# Shaping an antibody to the acidic helix of MftB

An aspartate sits midway along a helix of MftB, the mycofactocin biosynthesis chaperone from Pedobacter, with other acidic residues a turn away on either side. That helix and its neighboring strands and loops were the target for an antibody Fv, which a script mutated repeatedly. No binder here was made or tested; structures and outcomes alike were computed.

Target sequence: MSLYPIAVVYEDVTYHFQVSEYPHYDELRCKFNVYYCGELVATFTPGKDHILHLCKKYGNVKDQLLDLVAEQIEKLYRYGFFLQ

Starting antibody: VH: DVQLQESGPSLVKPSQTLSLTCSVTGDSFSVRRASWIRKFPGNRLEYMGFVYYDGSLYYNPSLKSRISITRDTSKNQYYLDLNSVTTEDTATYYCANNRGVYWGQGTLVTVSA VL: DIVLTQSPATLSVTPGNSVSLSCRASQSVGTDLHWYQQKSHESPRLLIKYADQSLSGIPSRFSGSGSGTDFTLSINSVETEDFGMYFCQQTNSYPYTFGGGTKLEIK

This is the structural model for those sequences.
């Protein structure tokens, strides 16, 4: 399971997240786990439209902030996601 | 699949409030933000604002005193109210998801005495 | 507000020829620049996200390039179904803004 940092700016504040992905995800899990301050706050999976869709939200992180994280992950996958 | 559809009156008189509804069908988790965009005669597009599922919102400063964007998550509906309209608000109004992959068909609203 | 200037305003082309559409931003938008097609009586259709990433189902004759302030949408071997309006949009800074559009029409 690879773990990498994602930083996003929201209202002039920089927020730091950690992201892990399952290389062999199945229908019981989503491809990306998003952590904030060591706690799981959201999971995302790619859709056939080549954007990330929220699987589940944990805790109180704002939807807009999570959407910024999803956008940064999408930019890293310039050639698409492996599972469509 | 996700579908968005705008509804509301096609004719509004000056000084009244323009009120539109965006109805979302399909996977509601796929649409975490509804954006409102309008297209004026002459093909100019304006991004009006958005609201997220959790209520977070943004309004274009050009409309801030007149615009209200709200939602009812139990109905999967998002709403646009634009107050004190003039003929310059005549446009086709669209709702769209985040990323702009899903758009409604658009609804023409004419502001005329 | 970030102004996006699209050129040319109208582009007349014979089907089979290739064209390039320009979008220039008044300040850097990084790669947060997207291209839409809008045909008569239709909603906008997202073609290219983040400057150069094609959406699923978009014909390979469409490609995007650029970063910062200068962006290009290329259409290799234009087909009759490609005629219509093309808009660029930036999502780097609020408010998000659109270019004025390029009309692609048959010569």
């Amino acid at each position: 399971m690879s773990l990498y940092p994602i930083a996003v700016v929201y209202e002039d504040v920089t927020y730091h997240f950690q992201v892990s992905e399952y290389p062999h995800y199945d229908e019981l899990r989503c491809k990306f786990n998003v952590y904030y301050c060591g706690e799981l706050v959201a999971t995302f999976t790619p859709g056939k439209d080549h954007i990330l869709h929220l699987c589940k939200k944990y805790g109180n992180v704002k939807d807009q902030l999570l959407d910024l994280v999803a956008e940064q992950i999408e930019k890293l996958y310039r050639y698409g996601f492996f599972l469509q | 699949d996700v579908q968005l559809q705008e509804s509301g009156p096609s004719l509004v008189k000056p000084s009244q409030t323009l009120s539109l509804t965006c109805s979302v069908t399909g996977d509601s988790f796929s649409v975490r933000r509804a954006s409102w965009i309008r297209k004026f005669p002459g093909n100019r597009l304006e991004y009006m604002g958005f609201v997220y599922y959790d209520g977070s919102l943004y309004y274009n400063p050009s409309l801030k005193s007149r615009i209200s964007i709200t939602r009812d998550t139990s109905k999967n509906q998002y709403y646009l109210d634009l107050n004190s309209v003039t003929t310059e608000d005549t446009a086709t109004y669209y709702c769209a998801n985040n990323r702009g992959v899903y758009w409604g068909q658009g609804t023409l609203v004419t502001v005329s005495a | 507000d970030i102004v996006l200037t699209q050129s040319p305003a109208t582009l007349s082309v014979t089907p089979g020829n290739s064209v390039s559409l320009s979008c220039r931003a008044s300040q850097s938008v990084g790669t947060d620049l997207h291209w839409y097609q809008q045909k008569s009586h239709e909603s906008p259709r997202l073609l290219i996200k983040y400057a150069d990433q094609s959406l699923s189902g978009i014909p390979s004759r469409f490609s995007g390039s650029g970063s910062g302030t200068d962006f290009t949408l290329s259409i290799n071997s234009v087909e009759t179904e490609d005629f219509g309006m093309y808009f660029c949009q930036q999502t780097n800074s609020y408010p998000y803004t659109f270019g004025g559009g390029t009309k692609l029409e048959i010569k």

Numbering is sequential along each chain. Antibody residues are labeled heavy or light, and all others belong to the target.

At the start, heavy CDR-H2 lay against Asp63, Gln64 and the central aspartate, Asp67. Heavy Arg99 formed salt bridges with Asp67 and Glu74, while the light chain met Lys75 and Arg78.

## 1. Heavy p.Asp54Arg, heavy p.Tyr102Phe and light p.Tyr94Phe

Computationally, this mutant bound far less favorably than the starting design, and could not be placed reliably. Heavy Asp54 had paired with Lys57 and hydrogen-bonded with Asp63, so arginine reversed a useful-looking charge. The phenylalanines removed hydroxyls that had bonded to Asp49 (heavy Tyr102) and Gln64 (light Tyr94). Any of these could have mattered.

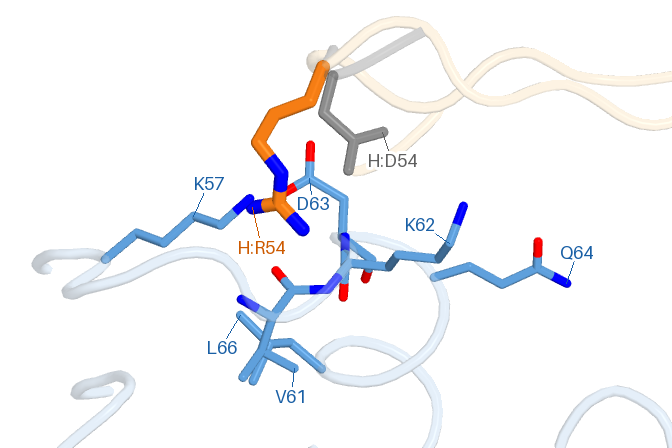
Heavy p.Asp54Arg overlaid on the earlier pose near Lys57 and Asp63, with the old side chain gray, the new one orange and target residues blue. Here and below, any dashes link polar atoms that lie close in one sampled model; a bond that most other predictions lack is treated as absent in the text.

## 2. Light p.Leu55Met

This CDR-L2 mutation was predicted to be affinity-neutral and was not kept. Leucine and methionine, both hydrophobic, only grazed Asp49. New contacts from heavy Ser56 to Gln64 and heavy Tyr102 to Asp49 brought no evident benefit.

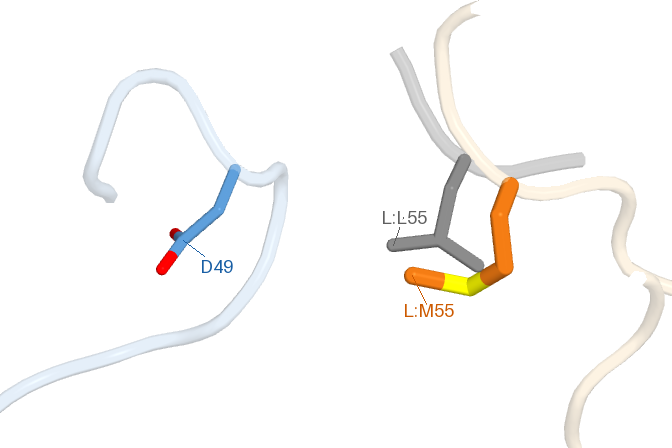
Light p.Leu55Met beside Asp49.

## 3. Heavy p.Phe29Tyr, p.Val31Ile and p.Asn98Arg

Carrying these mutations, the antibody formed a stronger predicted interaction than the starting design, and all were carried forward.

In CDR-H1, heavy Val31 had made no lasting contact, but the longer isoleucine nestled against Phe44, Leu54, Leu66 and Asp67, a largely hydrophobic patch between strands and helix. In CDR-H3, heavy Asn98 had only brushed Asp67, whereas arginine lay against it, formed a salt bridge and hydrogen-bonded to the Leu52 backbone. Heavy residue 29 stayed peripheral, and heavy Tyr102 lost its bond to Asp49. Isoleucine and arginine both looked well suited, but this mutant could not separate their contributions.

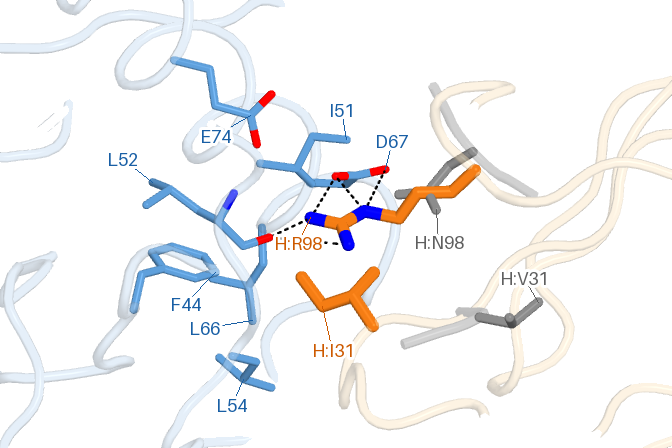
Heavy p.Val31Ile and p.Asn98Arg near Phe44, Leu52, Leu54, Leu66 and Asp67, with the old binder overlaid on the new pose.

## 4. Heavy p.Arg33Pro

After this mutation, modelled affinity was about level with the best design so far, which stayed in place. Heavy Arg33 had lacked a steady partner, and proline merely skimmed Asp67. Nearby changes may have offset each other: heavy Arg98 gained a salt bridge to Glu71 but lost its Leu52 bond and its snug fit against Asp67.

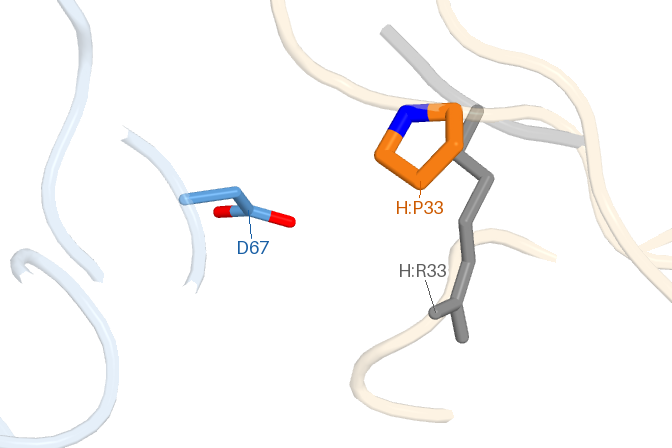
Heavy p.Arg33Pro beside Asp67.

## 5. Light p.Leu55Met

Computationally, methionine in this newer background bound comparably to the best design so far, and leucine stayed. Methionine now rested against Asp49, but a nonpolar side chain probably gains little from touching a charged loop residue.

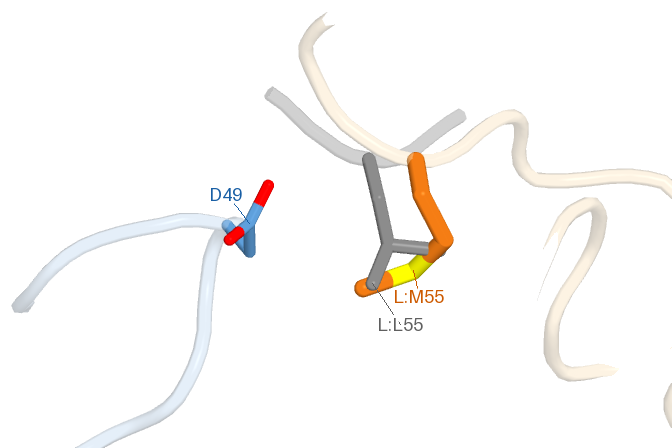
Light p.Leu55Met next to Asp49.

## 6. Light p.Tyr94Trp

This CDR-L3 mutation was predicted to reduce affinity and was dropped. Tyrosine had hydrogen-bonded to Gln64, while tryptophan found no consistent contact. Heavy Tyr58 also replaced heavy Phe50 against Gln64. The bulkier ring, lacking a hydroxyl, apparently suited this spot less well.

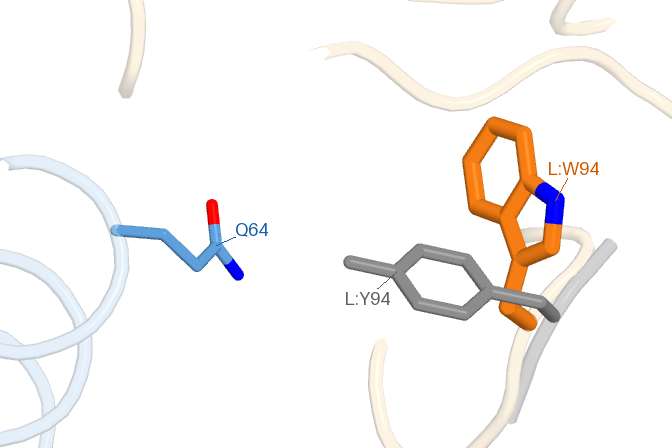
Light p.Tyr94Trp near Gln64.

## 7. Light p.Asp32Glu, p.Gln53Asp and p.Ser56Lys

With these mutations, the predicted interaction was much weaker than that of the best design so far. Light Glu32 preserved the salt bridge to Lys75. Light Asp53 still touched Arg78 but lost glutamine's hydrogen bond to the Lys75 backbone. Light Lys56 traded a backbone hydrogen bond with Asp49 for contact with His50. The lost bonds may have contributed, though no mutation was isolated.

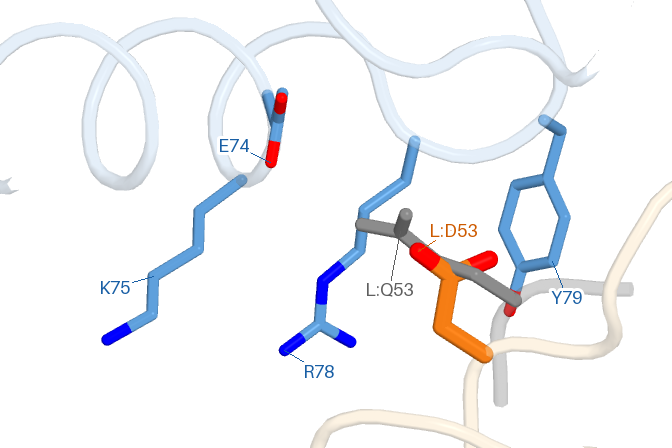
Light p.Gln53Asp near Glu74, Lys75, Arg78 and Tyr79.

## 8. Heavy p.Tyr29Leu, heavy p.Asp54Tyr and light p.Gln53Asp

These changes brought a large loss in predicted affinity, leaving no trustworthy pose. Heavy Tyr29 had scarcely reached His53, but heavy Asp54 had hydrogen-bonded with Asp63, and light Gln53 with the Lys75 backbone. A bulky ring may fit poorly in the close backbone pairing with Asp63, although the other mutations clouded that inference.

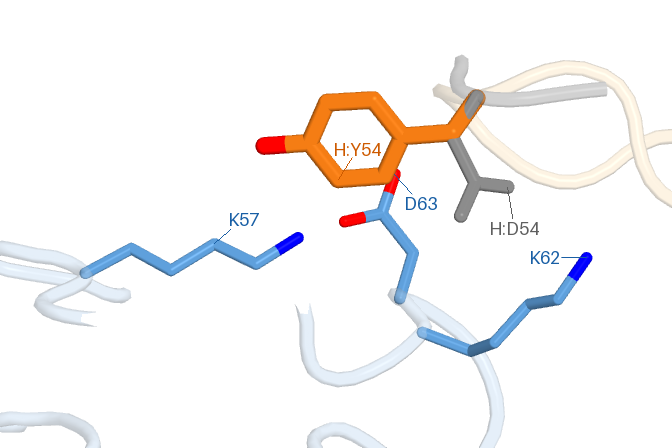
Heavy p.Asp54Tyr overlaid on the earlier pose near Lys57, Lys62 and Asp63.

## 9. Heavy p.Ile31Val, p.Tyr52Trp and p.Ser56Gly

Computationally, this mutant bound far less favorably than the best design so far. Back as valine, heavy residue 31 lost its hold on the hydrophobic patch. Heavy Trp52 still covered Asp63, Gln64 and Asp67, but its hydrogen bond went to Gln64 rather than Asp67. Heavy Gly56 gave up only faint contacts, and heavy Phe50 left Gln64. The vacated patch was a plausible cause, but not an isolated one.

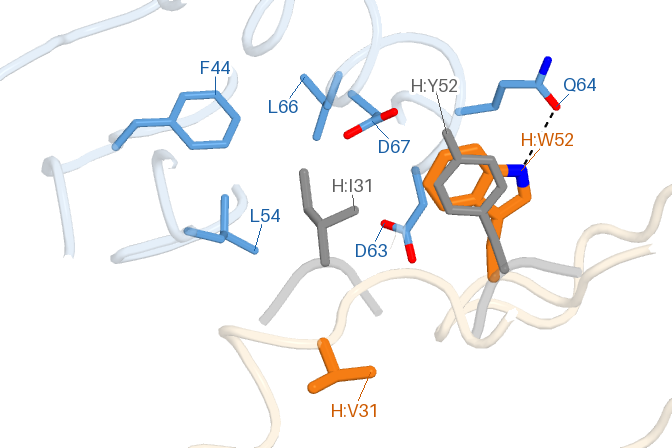
Heavy p.Tyr52Trp and p.Ile31Val near Phe44, Leu54, Asp63, Gln64, Leu66 and Asp67.

## 10. Light p.Tyr50Lys

This CDR-L2 mutation was predicted to reduce affinity sharply, and the binding mode became uncertain. Tyrosine had lain against Glu71 and Lys75 and hydrogen-bonded to Glu71. Lysine might seem a natural partner for the glutamate, but it removed the ring and presumably put a positive charge beside Lys75.

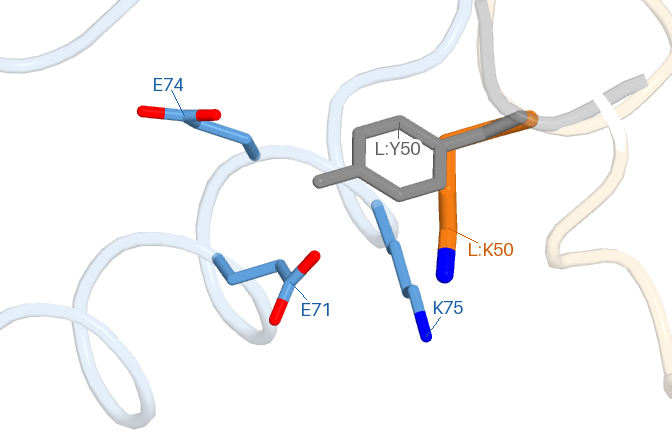
Light p.Tyr50Lys overlaid on the earlier pose near Glu71, Glu74 and Lys75.

## 11. Heavy p.Ser30Arg, heavy p.Asp54Arg and light p.Ser56Thr

Carrying these mutations, the antibody had a far weaker predicted interaction and no dependable pose. Heavy Ser30 had lightly touched His53 and Leu54, and light Ser56 had bonded to Asp49. Heavy Asp54, despite sharing Asp63's charge, again looked hard to replace, perhaps because its small size suited the backbone pairing. It was never changed alone, however.

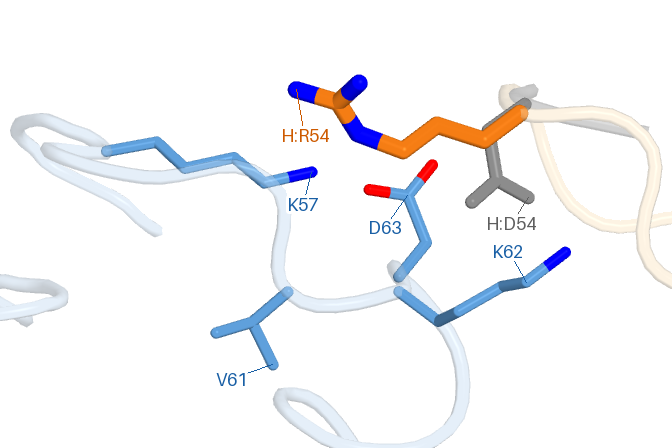
Heavy p.Asp54Arg overlaid on the earlier pose near Lys57, Val61, Lys62 and Asp63.

## 12. Heavy p.Ile31Gln, heavy p.Arg99Tyr and light p.Ser56Tyr

After these mutations, modelled affinity fell below the best design so far. Polar heavy Gln31 retained only Leu54 from isoleucine's patch. Heavy Tyr99 still touched Ile51 and Glu71, but offered a hydrogen bond to Glu74 in place of salt bridges to Asp67 and Glu74. Light Tyr56 moved from Asp49 to His50, and light Tyr50 lost Glu71. Poorer hydrophobic contact and lost charge pairing could both have contributed.

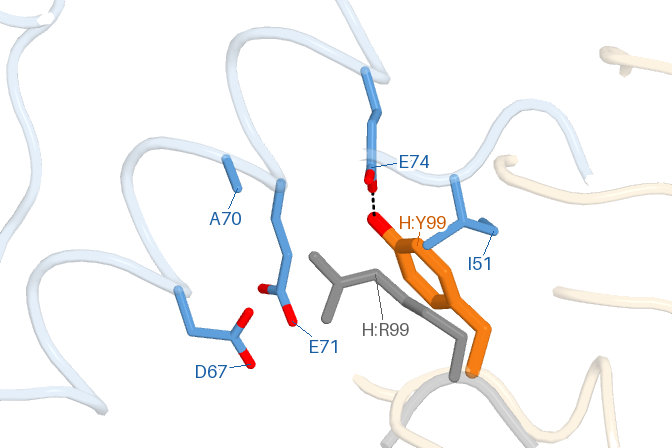
Heavy p.Arg99Tyr near Ile51, Asp67, Glu71 and Glu74.

## 13. Heavy p.Arg98Val

Computationally, valine bound much less favorably than arginine, with no convincing placement. Short and uncharged, its side chain could supply neither the Asp67 salt bridge nor the Leu52 backbone bond. This lone change supported a role for arginine's reach and charge, both also missing from the original asparagine.

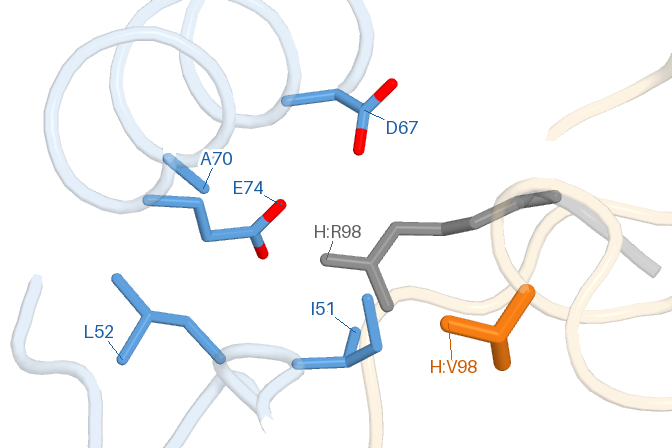
Heavy p.Arg98Val near Ile51, Leu52, Asp67 and Glu74.

## 14. Light p.Asp32Ile

This CDR-L1 mutation was predicted to be strongly affinity-reducing, and the pose was left unresolved. Aspartate had sat near the like-charged Glu71 but formed a salt bridge with Lys75. Losing that bridge probably outweighed any relief from repulsion, although glutamate had preserved it in mutant 7 without rescuing that combination.

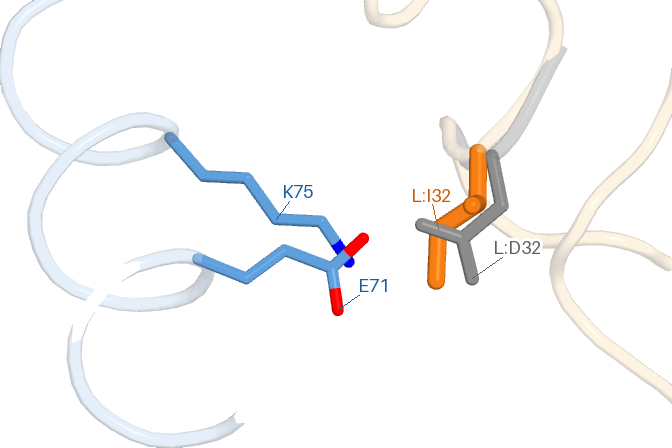
Light p.Asp32Ile overlaid on the earlier pose near Glu71 and Lys75.

## 15. Light p.Tyr50Arg

With arginine here, the predicted interaction was far weaker than that of the best design so far, and no reliable pose emerged. Like lysine, arginine replaced the ring lying against Glu71 and Lys75 with a flexible, positive side chain. Ring loss, repulsion from Lys75 or both could explain the two results.

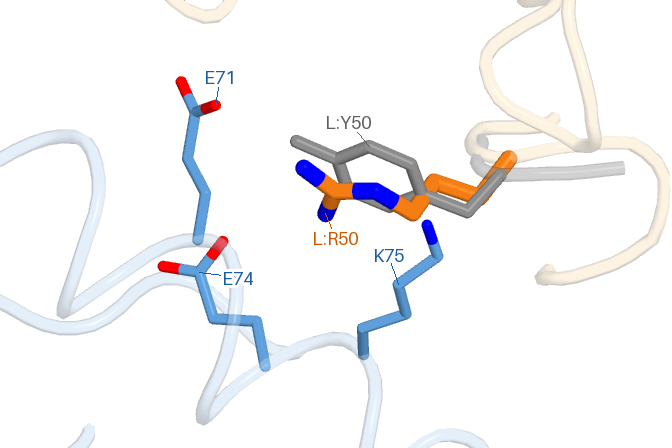
Light p.Tyr50Arg near Glu71, Glu74 and Lys75.

## 16. Heavy p.Tyr52Thr

This mutation brought a loss in predicted affinity. Tyrosine had spanned Asp63, Gln64 and Asp67, hydrogen-bonding to the last, while threonine reached only Asp63. Heavy Ile31 slipped from Phe44 and Asp67, and heavy Arg99 lost its Asp67 bridge. New salt bridges to Glu71 and Lys57 did not compensate, suggesting that tyrosine helped seat its neighbors.

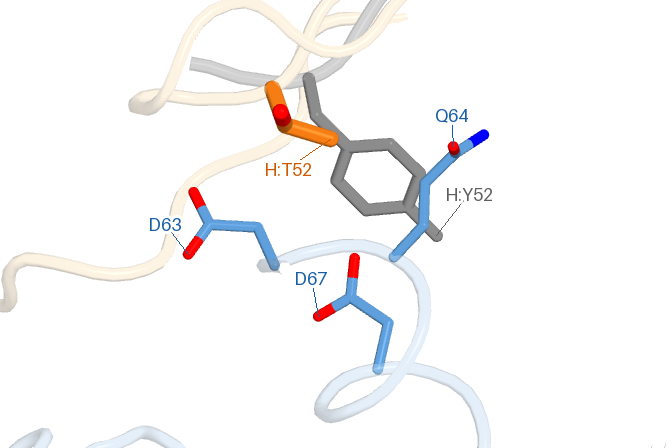
Heavy p.Tyr52Thr near Asp63, Gln64 and Asp67.

## 17. Heavy p.Tyr53Glu

Computationally, this CDR-H2 mutant bound more favorably than the best design so far, and was kept. Both tyrosine and glutamate only brushed Asp63, so direct contacts did not explain the gain. Elsewhere, heavy Arg99 added a salt bridge to Glu71 while light Tyr50 drew away from it, a shift that may have helped.

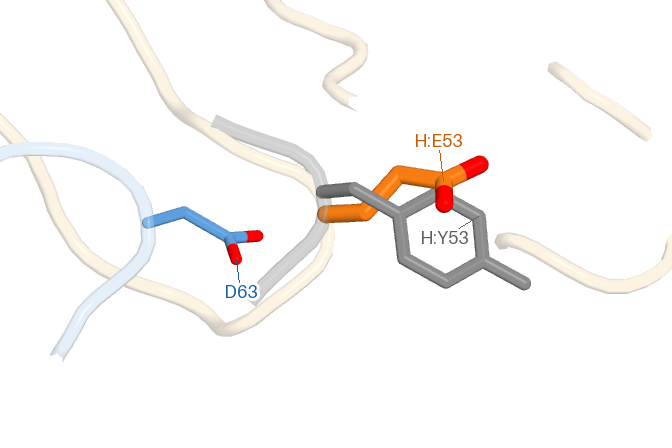
Heavy p.Tyr53Glu beside Asp63.

## The final design

Mutant 17 was the best overall, with a confidently modelled interface and far better predicted binding than the start. It carried heavy p.Phe29Tyr, p.Val31Ile, p.Tyr53Glu and p.Asn98Arg, with the light chain unchanged.

Final antibody: VH: DVQLQESGPSLVKPSQTLSLTCSVTGDSYSIRRASWIRKFPGNRLEYMGFVYEDGSLYYNPSLKSRISITRDTSKNQYYLDLNSVTTEDTATYYCANRRGVYWGQGTLVTVSA VL: DIVLTQSPATLSVTPGNSVSLSCRASQSVGTDLHWYQQKSHESPRLLIKYADQSLSGIPSRFSGSGSGTDFTLSINSVETEDFGMYFCQQTNSYPYTFGGGTKLEIK

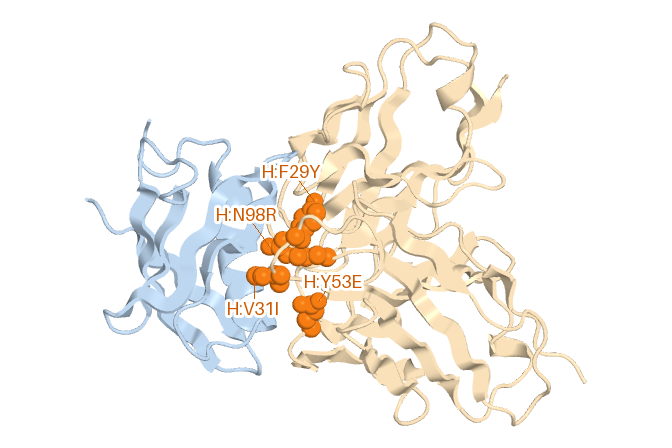
The final complex, with the target pale blue, the antibody pale orange and side chains that differ from the start as orange spheres.

## What MftB wants from a binder

The predictions favored long, positive side chains along the helix's acidic stretch: heavy Arg98 at Asp67, and heavy Arg99 across Asp67, Glu71 and Glu74. Beside them, they favored a hydrophobic residue long enough to reach Phe44, Leu54 and Leu66, as heavy Ile31 did. Tyrosines suited the helix surface, with heavy Tyr52 bonding to Asp67, light Tyr94 to Gln64, and light Tyr50 lying against Lys75. Toward the helix's basic end, acids paired well: light Asp32 with Lys75, and light Asp52, never varied, with Arg78. Heavy Glu53 was favored too, for unclear reasons.

The predictions argued against a positive charge at light position 50, a hydrophobic residue at light 32, small side chains at heavy 52 or 98, and tryptophan at light 94. Bulky replacements for heavy Asp54 or light Ser56, and aspartate at light 53, also looked risky, though only in combinations. The changes tried at heavy 33 and light 55 made little predicted difference.